Nanobody design against a GNAT family N-acetyltransferase

The target is a GNAT family N-acetyltransferase from Pseudomonadota.

Target sequence: MHIALHDKSLEIRLTRAAQQALARRATPLVAEMELLFSCLLRKRVHFGEVLAQSTPVNDRLAVRFRPIMTRHCSVAEGGRTPPSDDFPIANPRPYVPSWLAIDYRRGEWVGTFGYVN

Starting nanobody, numbered sequentially along the chain: QVQLVESGGGLVQPGGSLRLSCAASGFSFPFDGEYDIGWFRQAPGQGLEAVAAIALFGLYIYYADSVKGRFTISRDNSKNTLYLQMNSLRAEDTAVYYCAARNLGTSRDGGGVDYWGQGTLVTVSS

This is the structural model for those sequences.
Amino acid sequence: MHIALHDKSLEIRLTRAAQQALARRATPLVAEMELLFSCLLRKRVHFGEVLAQSTPVNDRLAVRFRPIMTRHCSVAEGGRTPPSDDFPIANPRPYVPSWLAIDYRRGEWVGTFGYVN
Amino acid sequence: QVQLVESGGGLVQPGGSLRLSCAASGFSFPFDGEYDIGWFRQAPGQGLEAVAAIALFGLYIYYADSVKGRFTISRDNSKNTLYLQMNSLRAEDTAVYYCAARNLGTSRDGGGVDYWGQGTLVTVSS
Repeated sequence: MHIALHDKSLEIRLTRAAQQALARRATPLVAEMELLFSCLLRKRVHFGEVLAQSTPVNDRLAVRFRPIMTRHCSVAEGGRTPPSDDFPIANPRPYVPSWLAIDYRRGEWVGTFGYVN
Repeated sequence: QVQLVESGGGLVQPGGSLRLSCAASGFSFPFDGEYDIGWFRQAPGQGLEAVAAIALFGLYIYYADSVKGRFTISRDNSKNTLYLQMNSLRAEDTAVYYCAARNLGTSRDGGGVDYWGQGTLVTVSS
């Protein structure tokens, strides 16, 4: 599946388990692709149900790209997400991911996203 | 099997310049996914400080405020080598400088560095 986000094509990859889990939902799932700007970049996918500022993929799934700025570079705190604020990028298009992969495993949503060179 | 090897450290006078190199092996920058790679430093008795980093195929470049305008990070993908050009060196730049890498393509919400080099000492002294 492909959608446009900030005029960039985003490929959405759903496993069979994710497709089946989406079909069973009463409400749309929102996948938030978070790119954390720090000394080293971090990326994560947060799943929720808040449709504000999201882009529909289909009736069951929407996505959102959220650039975030951490207040500290914390290499030693590797397992914890540092405190962060929204990062209002003037031109977000280059940072929009090229692909998003979503799976459903053991009752939990799993997501990752990436770029192409 | 991933290895990072720093070189180019040494003794330099204040106001001088050095160029650090980090030779990477066991992965290829352009072919094995997304990488954050950069320079960290540790002065005697101090914690680690991030100096500069490159990510997203060169789209994102980070500099610490203390080095902006003086240091330039760059890379040569054909040689799998990262560089740090350090100009206008000051006594407070004295530290062990480490090359560090993280494969952003395989990292999820985990922070931290996947690979560290051994470090190279830079001493800025009269």

All structures and changes in binding described here are predicted, not measured.

Step 1 changes the binder's CDR3: S to Q at position 107, R to W at 108 and G to I at 112. Predicted affinity is higher, and this design becomes the parent for further edits. R108 only grazes target K43, whereas W108 lies against target E34, L36, R42, K43, R44, I68 and T81, and its backbone hydrogen-bonds to R42. I112 reaches target L40 and V75, while Q107 has no stable partner. Burying more nonpolar surface probably explains the gain.

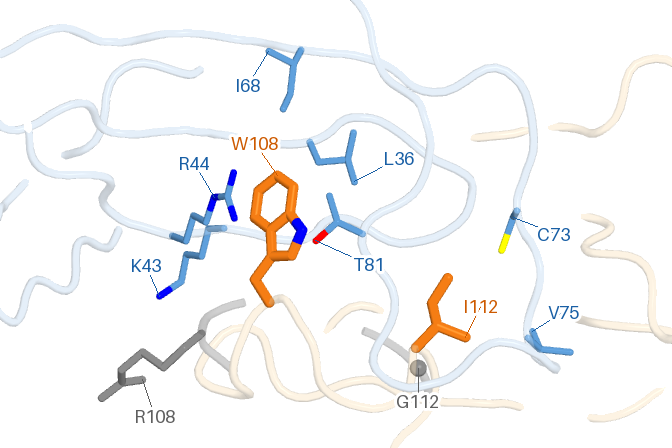
R to W at 108 and G to I at 112, old side chains gray (overlaid on the new pose) and new ones orange, with target residues including L36, K43 and V75 in blue. In every panel, a dashed line is a polar contact in that particular model; the description keeps to bonds found in a majority of the models.

Step 2 changes D to Q at position 36 in CDR1 and T to S at 106 in CDR3. The calculation favors the pair, and both are kept. Q36 retains the hydrogen bond to the target's L41 backbone and adds one to C39, plausibly through its longer reach. S106 meets target T112, where T106 had no lasting contact.

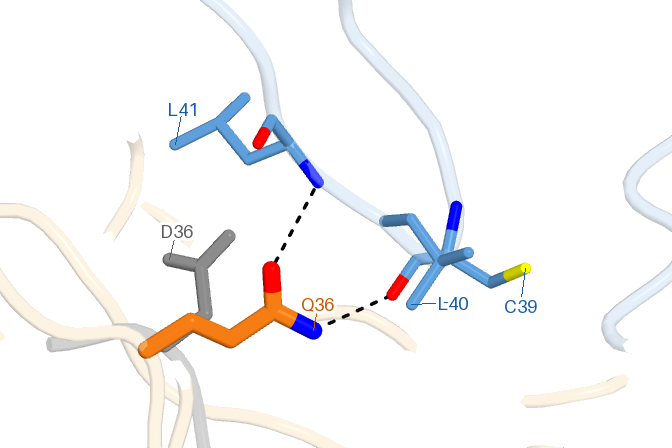
D to Q at 36, beside target C39, L40 and L41.

Step 3 changes W to R at position 108 and I to G at 112. Predicted affinity is lower, so the parent stays. Neither restored residue holds the target, and both the broad tryptophan contact and the isoleucine's contact with target G78 disappear. Arginine may also be unwelcome near the positively charged target R42, K43 and R44.

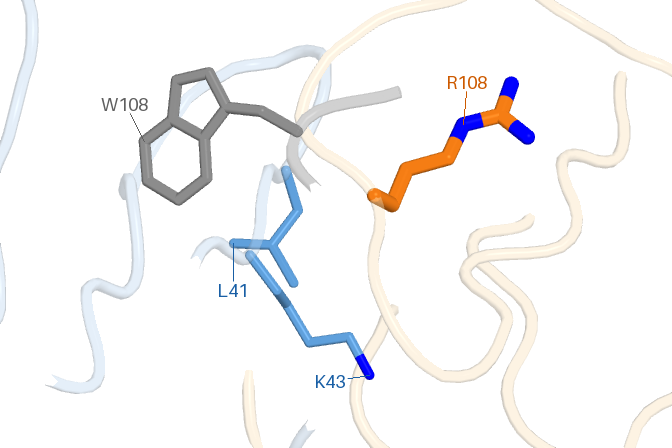
W to R at 108, with target L41 and K43 and the old binder overlaid on the new pose.

Step 4 changes S to L at position 106, Q to D at 107 and W to R at 108. The set is disfavored by the calculation and dropped. L106 loses target T112, D107 loses a hydrogen bond to the target's G111 backbone, and R108 merely brushes target R42. Removing the tryptophan is again a likely cost, though it is not isolated.

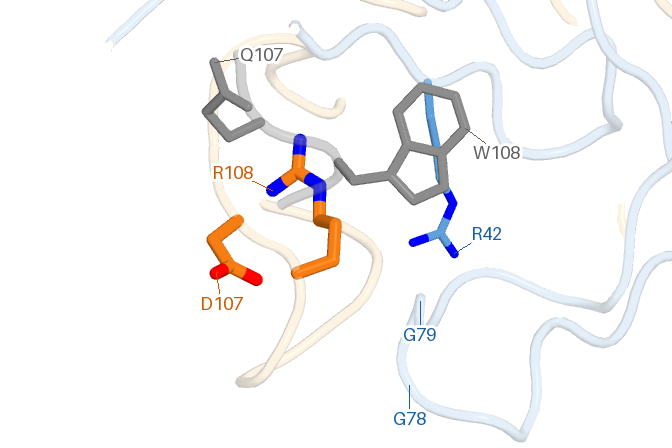
W to R at 108 and Q to D at 107, with target R42, G78 and G79 and the old binder overlaid.

Step 5 changes Y to F at position 60 in CDR2 and R to H at 102 in CDR3. Predicted affinity rises, making this the new parent. F60 gives up a hydrogen bond to the target's S38 backbone but still rests against F37 and L41. H102 preserves the contact with target L40 and the bond to the L41 backbone while removing a positive charge near target R42, which may relieve repulsion. New backbone hydrogen bonds join binder L59, L104 and S106 to target Y95, K43 and V45, respectively.

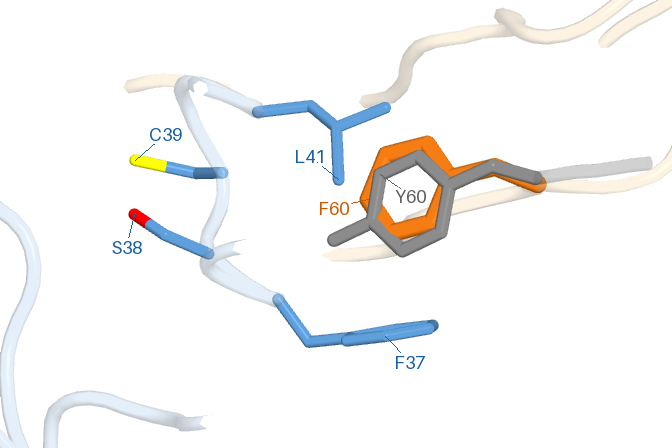
Y to F at 60, beside target F37, S38, C39 and L41.

Step 6 changes F to L at position 57 in CDR2, S to D at 106 and I to T at 112. The calculation strongly disfavors them, and the parent stands. F57 covers target Y115, V116 and N117, but leucine misses N117. D106 loses the backbone bond to target V45, and T112 trades contact with target G78 and G79 for a backbone bond to R42. Any of these edits could contribute.

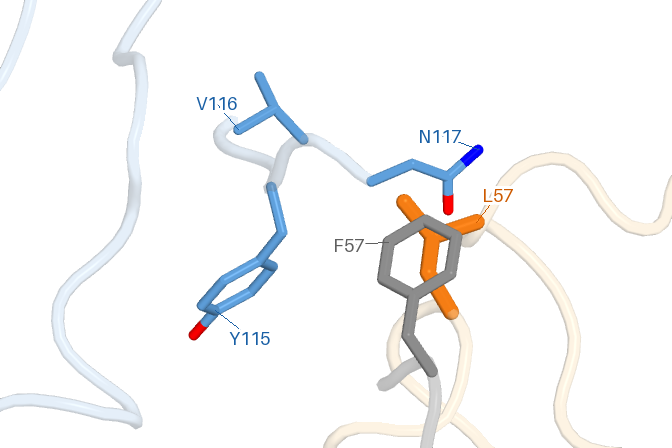
F to L at 57, beside target Y115, V116 and N117.

Step 7 changes F to T at position 57 and H to W at 102. Predicted affinity is much lower, and neither is kept. Of the phenylalanine's target partners, the small threonine only skims V116. W102 still touches target L40 but loses the bond to the L41 backbone, suggesting that bulk cannot replace a well-placed polar group.

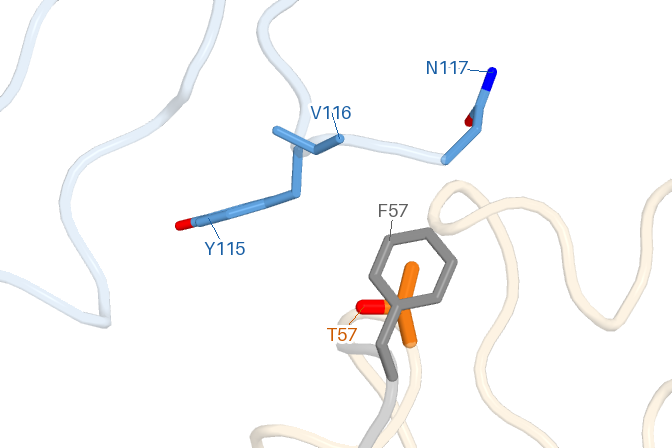
F to T at 57, beside target Y115, V116 and N117.

Step 8 changes Q to I at position 36 and, in CDR3, G to Q at 105 and G to E at 111. This design is strongly disfavored by the calculation and set aside. I36 touches target L40 and L41, but its side chain cannot make glutamine's hydrogen bonds, and binder H102 also loses hold of that loop. Q105 bonds to target K43 and meets T112, apparently without compensating. E111 finds no partner where glycine lightly touched the target.

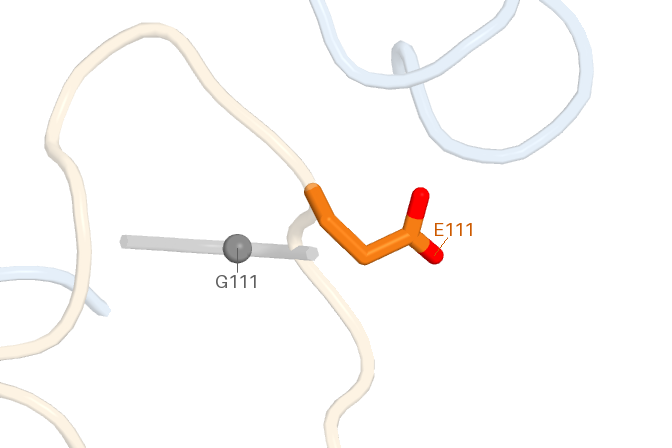
G to E at 111, with the old binder overlaid and no target residue near enough to draw.

Step 9 changes F to N at position 57 and F to I at 60. Predicted affinity falls sharply, leaving the parent in place. N57 lets go of target Y115, V116 and N117, whereas I60 retains target F37 and L41 and adds Y95. The contacts point toward position 57 as the larger cost.

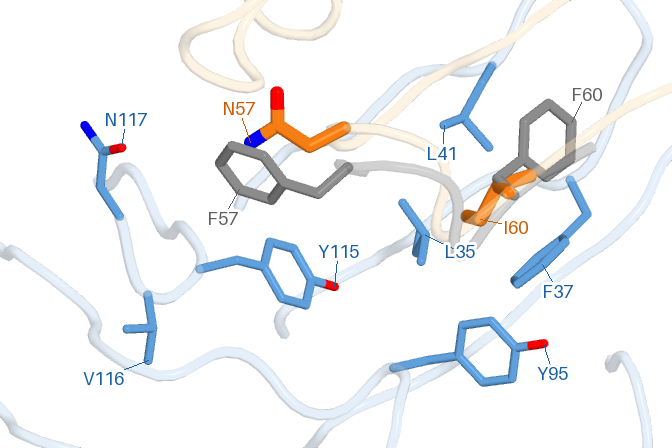
F to I at 60 and F to N at 57, with target residues including F37, L41, Y95 and Y115.

Step 10 changes A to L at position 55 in CDR2 and H to F at 102. The calculation strongly disfavors the pair, which is discarded. L55 makes fuller contact with target L41 than alanine does, but F102 cannot hydrogen-bond to that residue's backbone. Binder Q36 also loses its bond to target C39, and binder F60 loses target L41, perhaps through crowding.

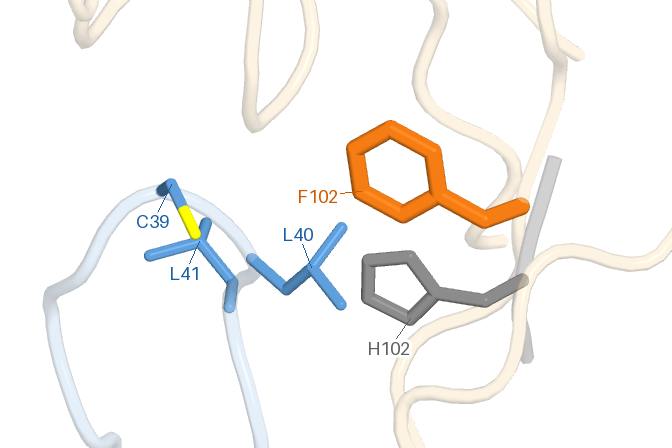
H to F at 102, beside target C39, L40 and L41.

Step 11 changes F to Y at position 60 and G to Q at 111. Predicted affinity is essentially unchanged, and the parent is retained. Tyrosine recovers the bond to the target's S38 backbone, and Q111 meets target E77. The hydroxyl seems to matter little, hinting that H102 drove the gain in step 5. Backbone bonds from binder L59, G105 and S106 vanish here too, so their loss in other steps is a weak explanation by itself.

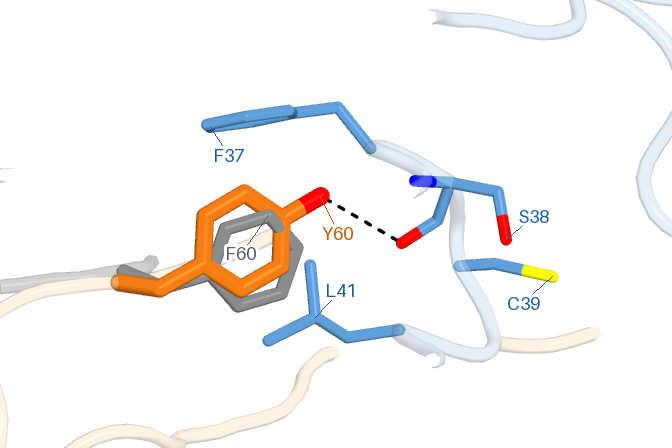
F to Y at 60, beside target F37, S38, C39 and L41.

Step 12 changes A to V at position 53 and A to W at 55, both in CDR2. Predicted affinity is lower, and the alanines stay. V53 sits more fully against target C39, and W55 reaches target L35, L41, Y95 and Y115. However, the pose shifts, separating binder L56 from target L41 and binder F57 from target Y115. The added bulk seems to displace useful neighbors.

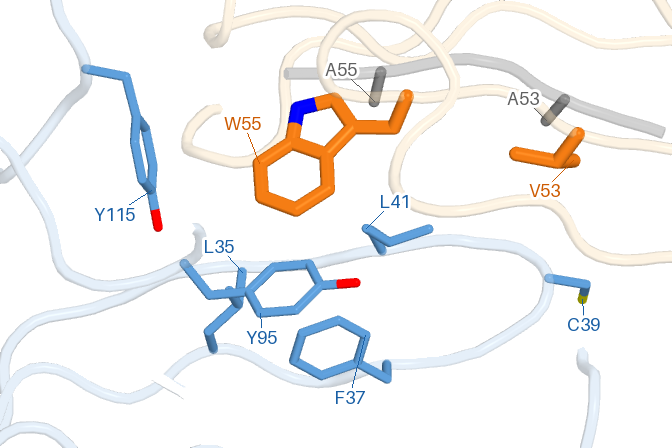
A to W at 55 and A to V at 53, with target residues including C39, L41, Y95 and Y115.

Step 13 changes Q to M at position 36, H to I at 102 and L to E at 104 in CDR3. The calculation strongly disfavors the set, and it is dropped. In the parent, these residues engage the target from C39 to K43. The edited binder cannot be placed reliably, so there are no new contacts to explain the result.

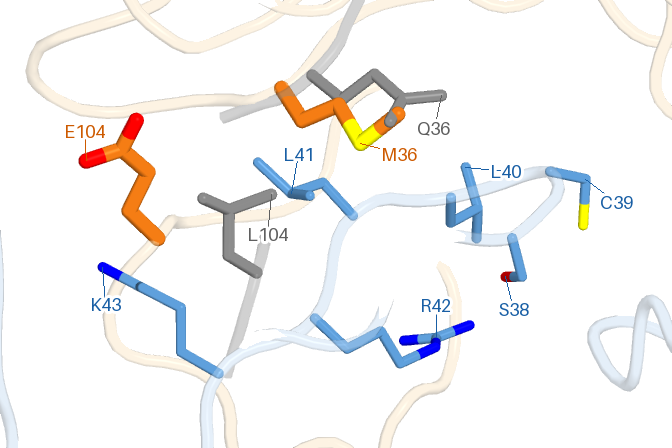
Q to M at 36 and L to E at 104, with target S38 through K43.

Step 14 changes E to V at position 34 in CDR1 and D to M at 109 in CDR3. Predicted affinity drops, and the parent holds. Valine forfeits the salt bridge between binder E34 and target K43, the likeliest cost. M109 only brushes the target loop from G79 to P82, adding little to the aspartate's faint contact.

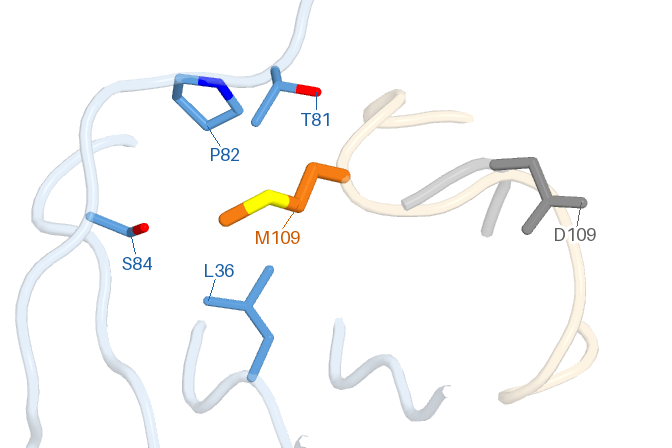
D to M at 109, with target L36, T81, P82 and S84 and the old binder overlaid.

Step 15 changes Q to W at position 36 and W to M at 108. The pair is strongly disfavored by the calculation and is not kept. W36 leans on target L40 and L41 and bonds to the C39 backbone, but loses the bond to L41. M108 retains target L36 and R42 through R44, yet lacks tryptophan's backbone bonds and its reach to target E34, I68, T81 and P82. A flexible chain seems a poor substitute for the broad ring.

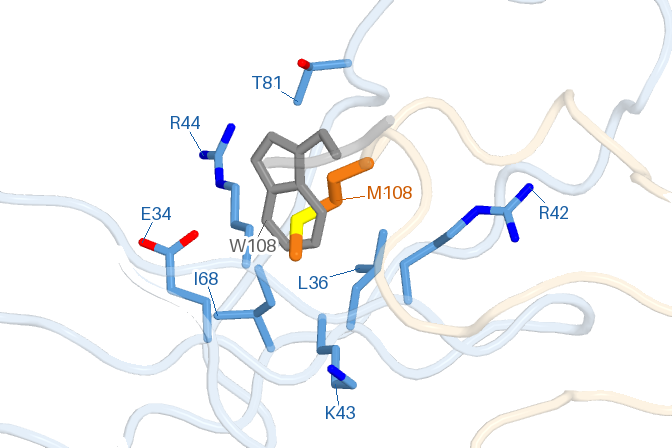
W to M at 108, with target residues including L36, R42, R44 and I68.

Step 16 changes E to L at position 34 and L to D at 56 in CDR2. Predicted affinity is far lower, so the parent remains. L34 exchanges the salt bridge for contact with target Y95, and D56 leaves target L41 and Y115 to hydrogen-bond with Y95. The binder shifts, and its F57 loses target Y115 and V116. A carboxylate probably suits this nonpolar patch poorly.

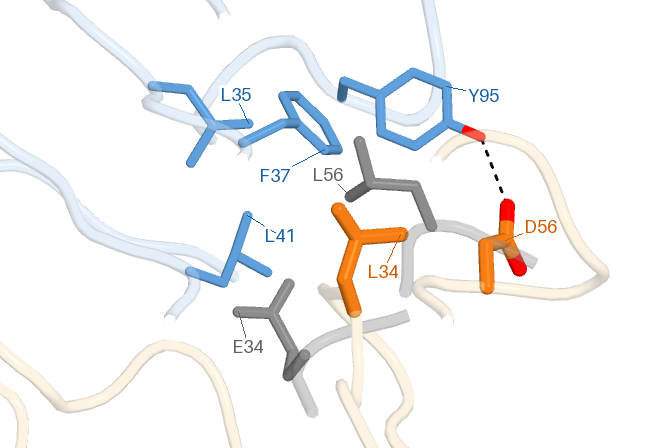
E to L at 34 and L to D at 56, with target L35, F37, L41 and Y95 and the old binder overlaid.

Step 17 changes E to Y at position 34 and G to Q at 111. The calculation strongly disfavors the pair, and neither is carried forward. Y34 loses the salt bridge to target K43 and finds no replacement, while Q111 grazes target R42 and G78. Since Q111 appears tolerated in step 11, position 34 is the more likely cause.

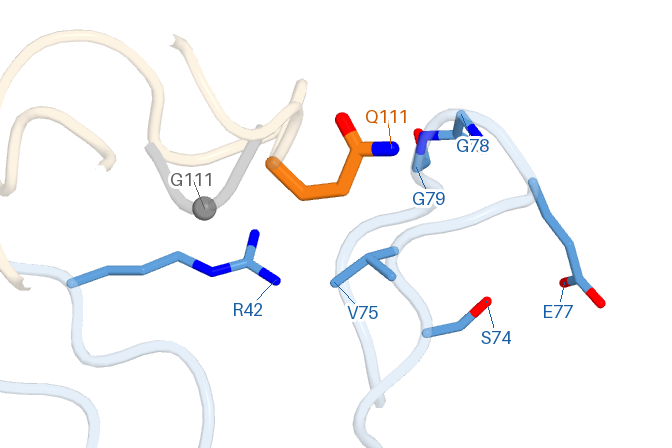
G to Q at 111, with target residues including R42, E77 and G78 and the old binder overlaid.

The best design is the one from step 5, which combines the edits of steps 1, 2 and 5 and has far higher predicted affinity than the start. Its interface is modelled with confidence.

Final sequence: QVQLVESGGGLVQPGGSLRLSCAASGFSFPFDGEYQIGWFRQAPGQGLEAVAAIALFGLFIYYADSVKGRFTISRDNSKNTLYLQMNSLRAEDTAVYYCAAHNLGSQWDGGIVDYWGQGTLVTVSS

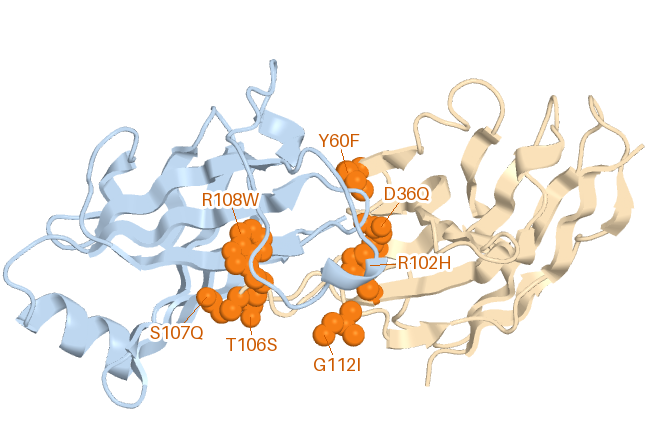
The final complex, with the target pale blue, the binder pale orange and side chains that differ from the start as orange spheres.

The predictions favor a binder that surrounds the target stretch from C39 to R44 with both nonpolar contacts and hydrogen bonds. On the binder, that means a broad aromatic ring at 108, neutral polar groups at 36 and 102 (Q and H) that reach the target backbone, and an acidic residue at 34 opposite target K43. Hydrophobic binder residues L56, F57 and F60 cover target F37, L41 and Y115 through N117, with tyrosine apparently acceptable at 60.

The calculation disfavors designs that put arginine at 108, smaller residues at 57, aspartate at 56 or bulk at 55, and those that trade the polar groups at 34, 36 or 102 for hydrophobic ones. Because every step combines edits, these preferences for individual positions remain inferences.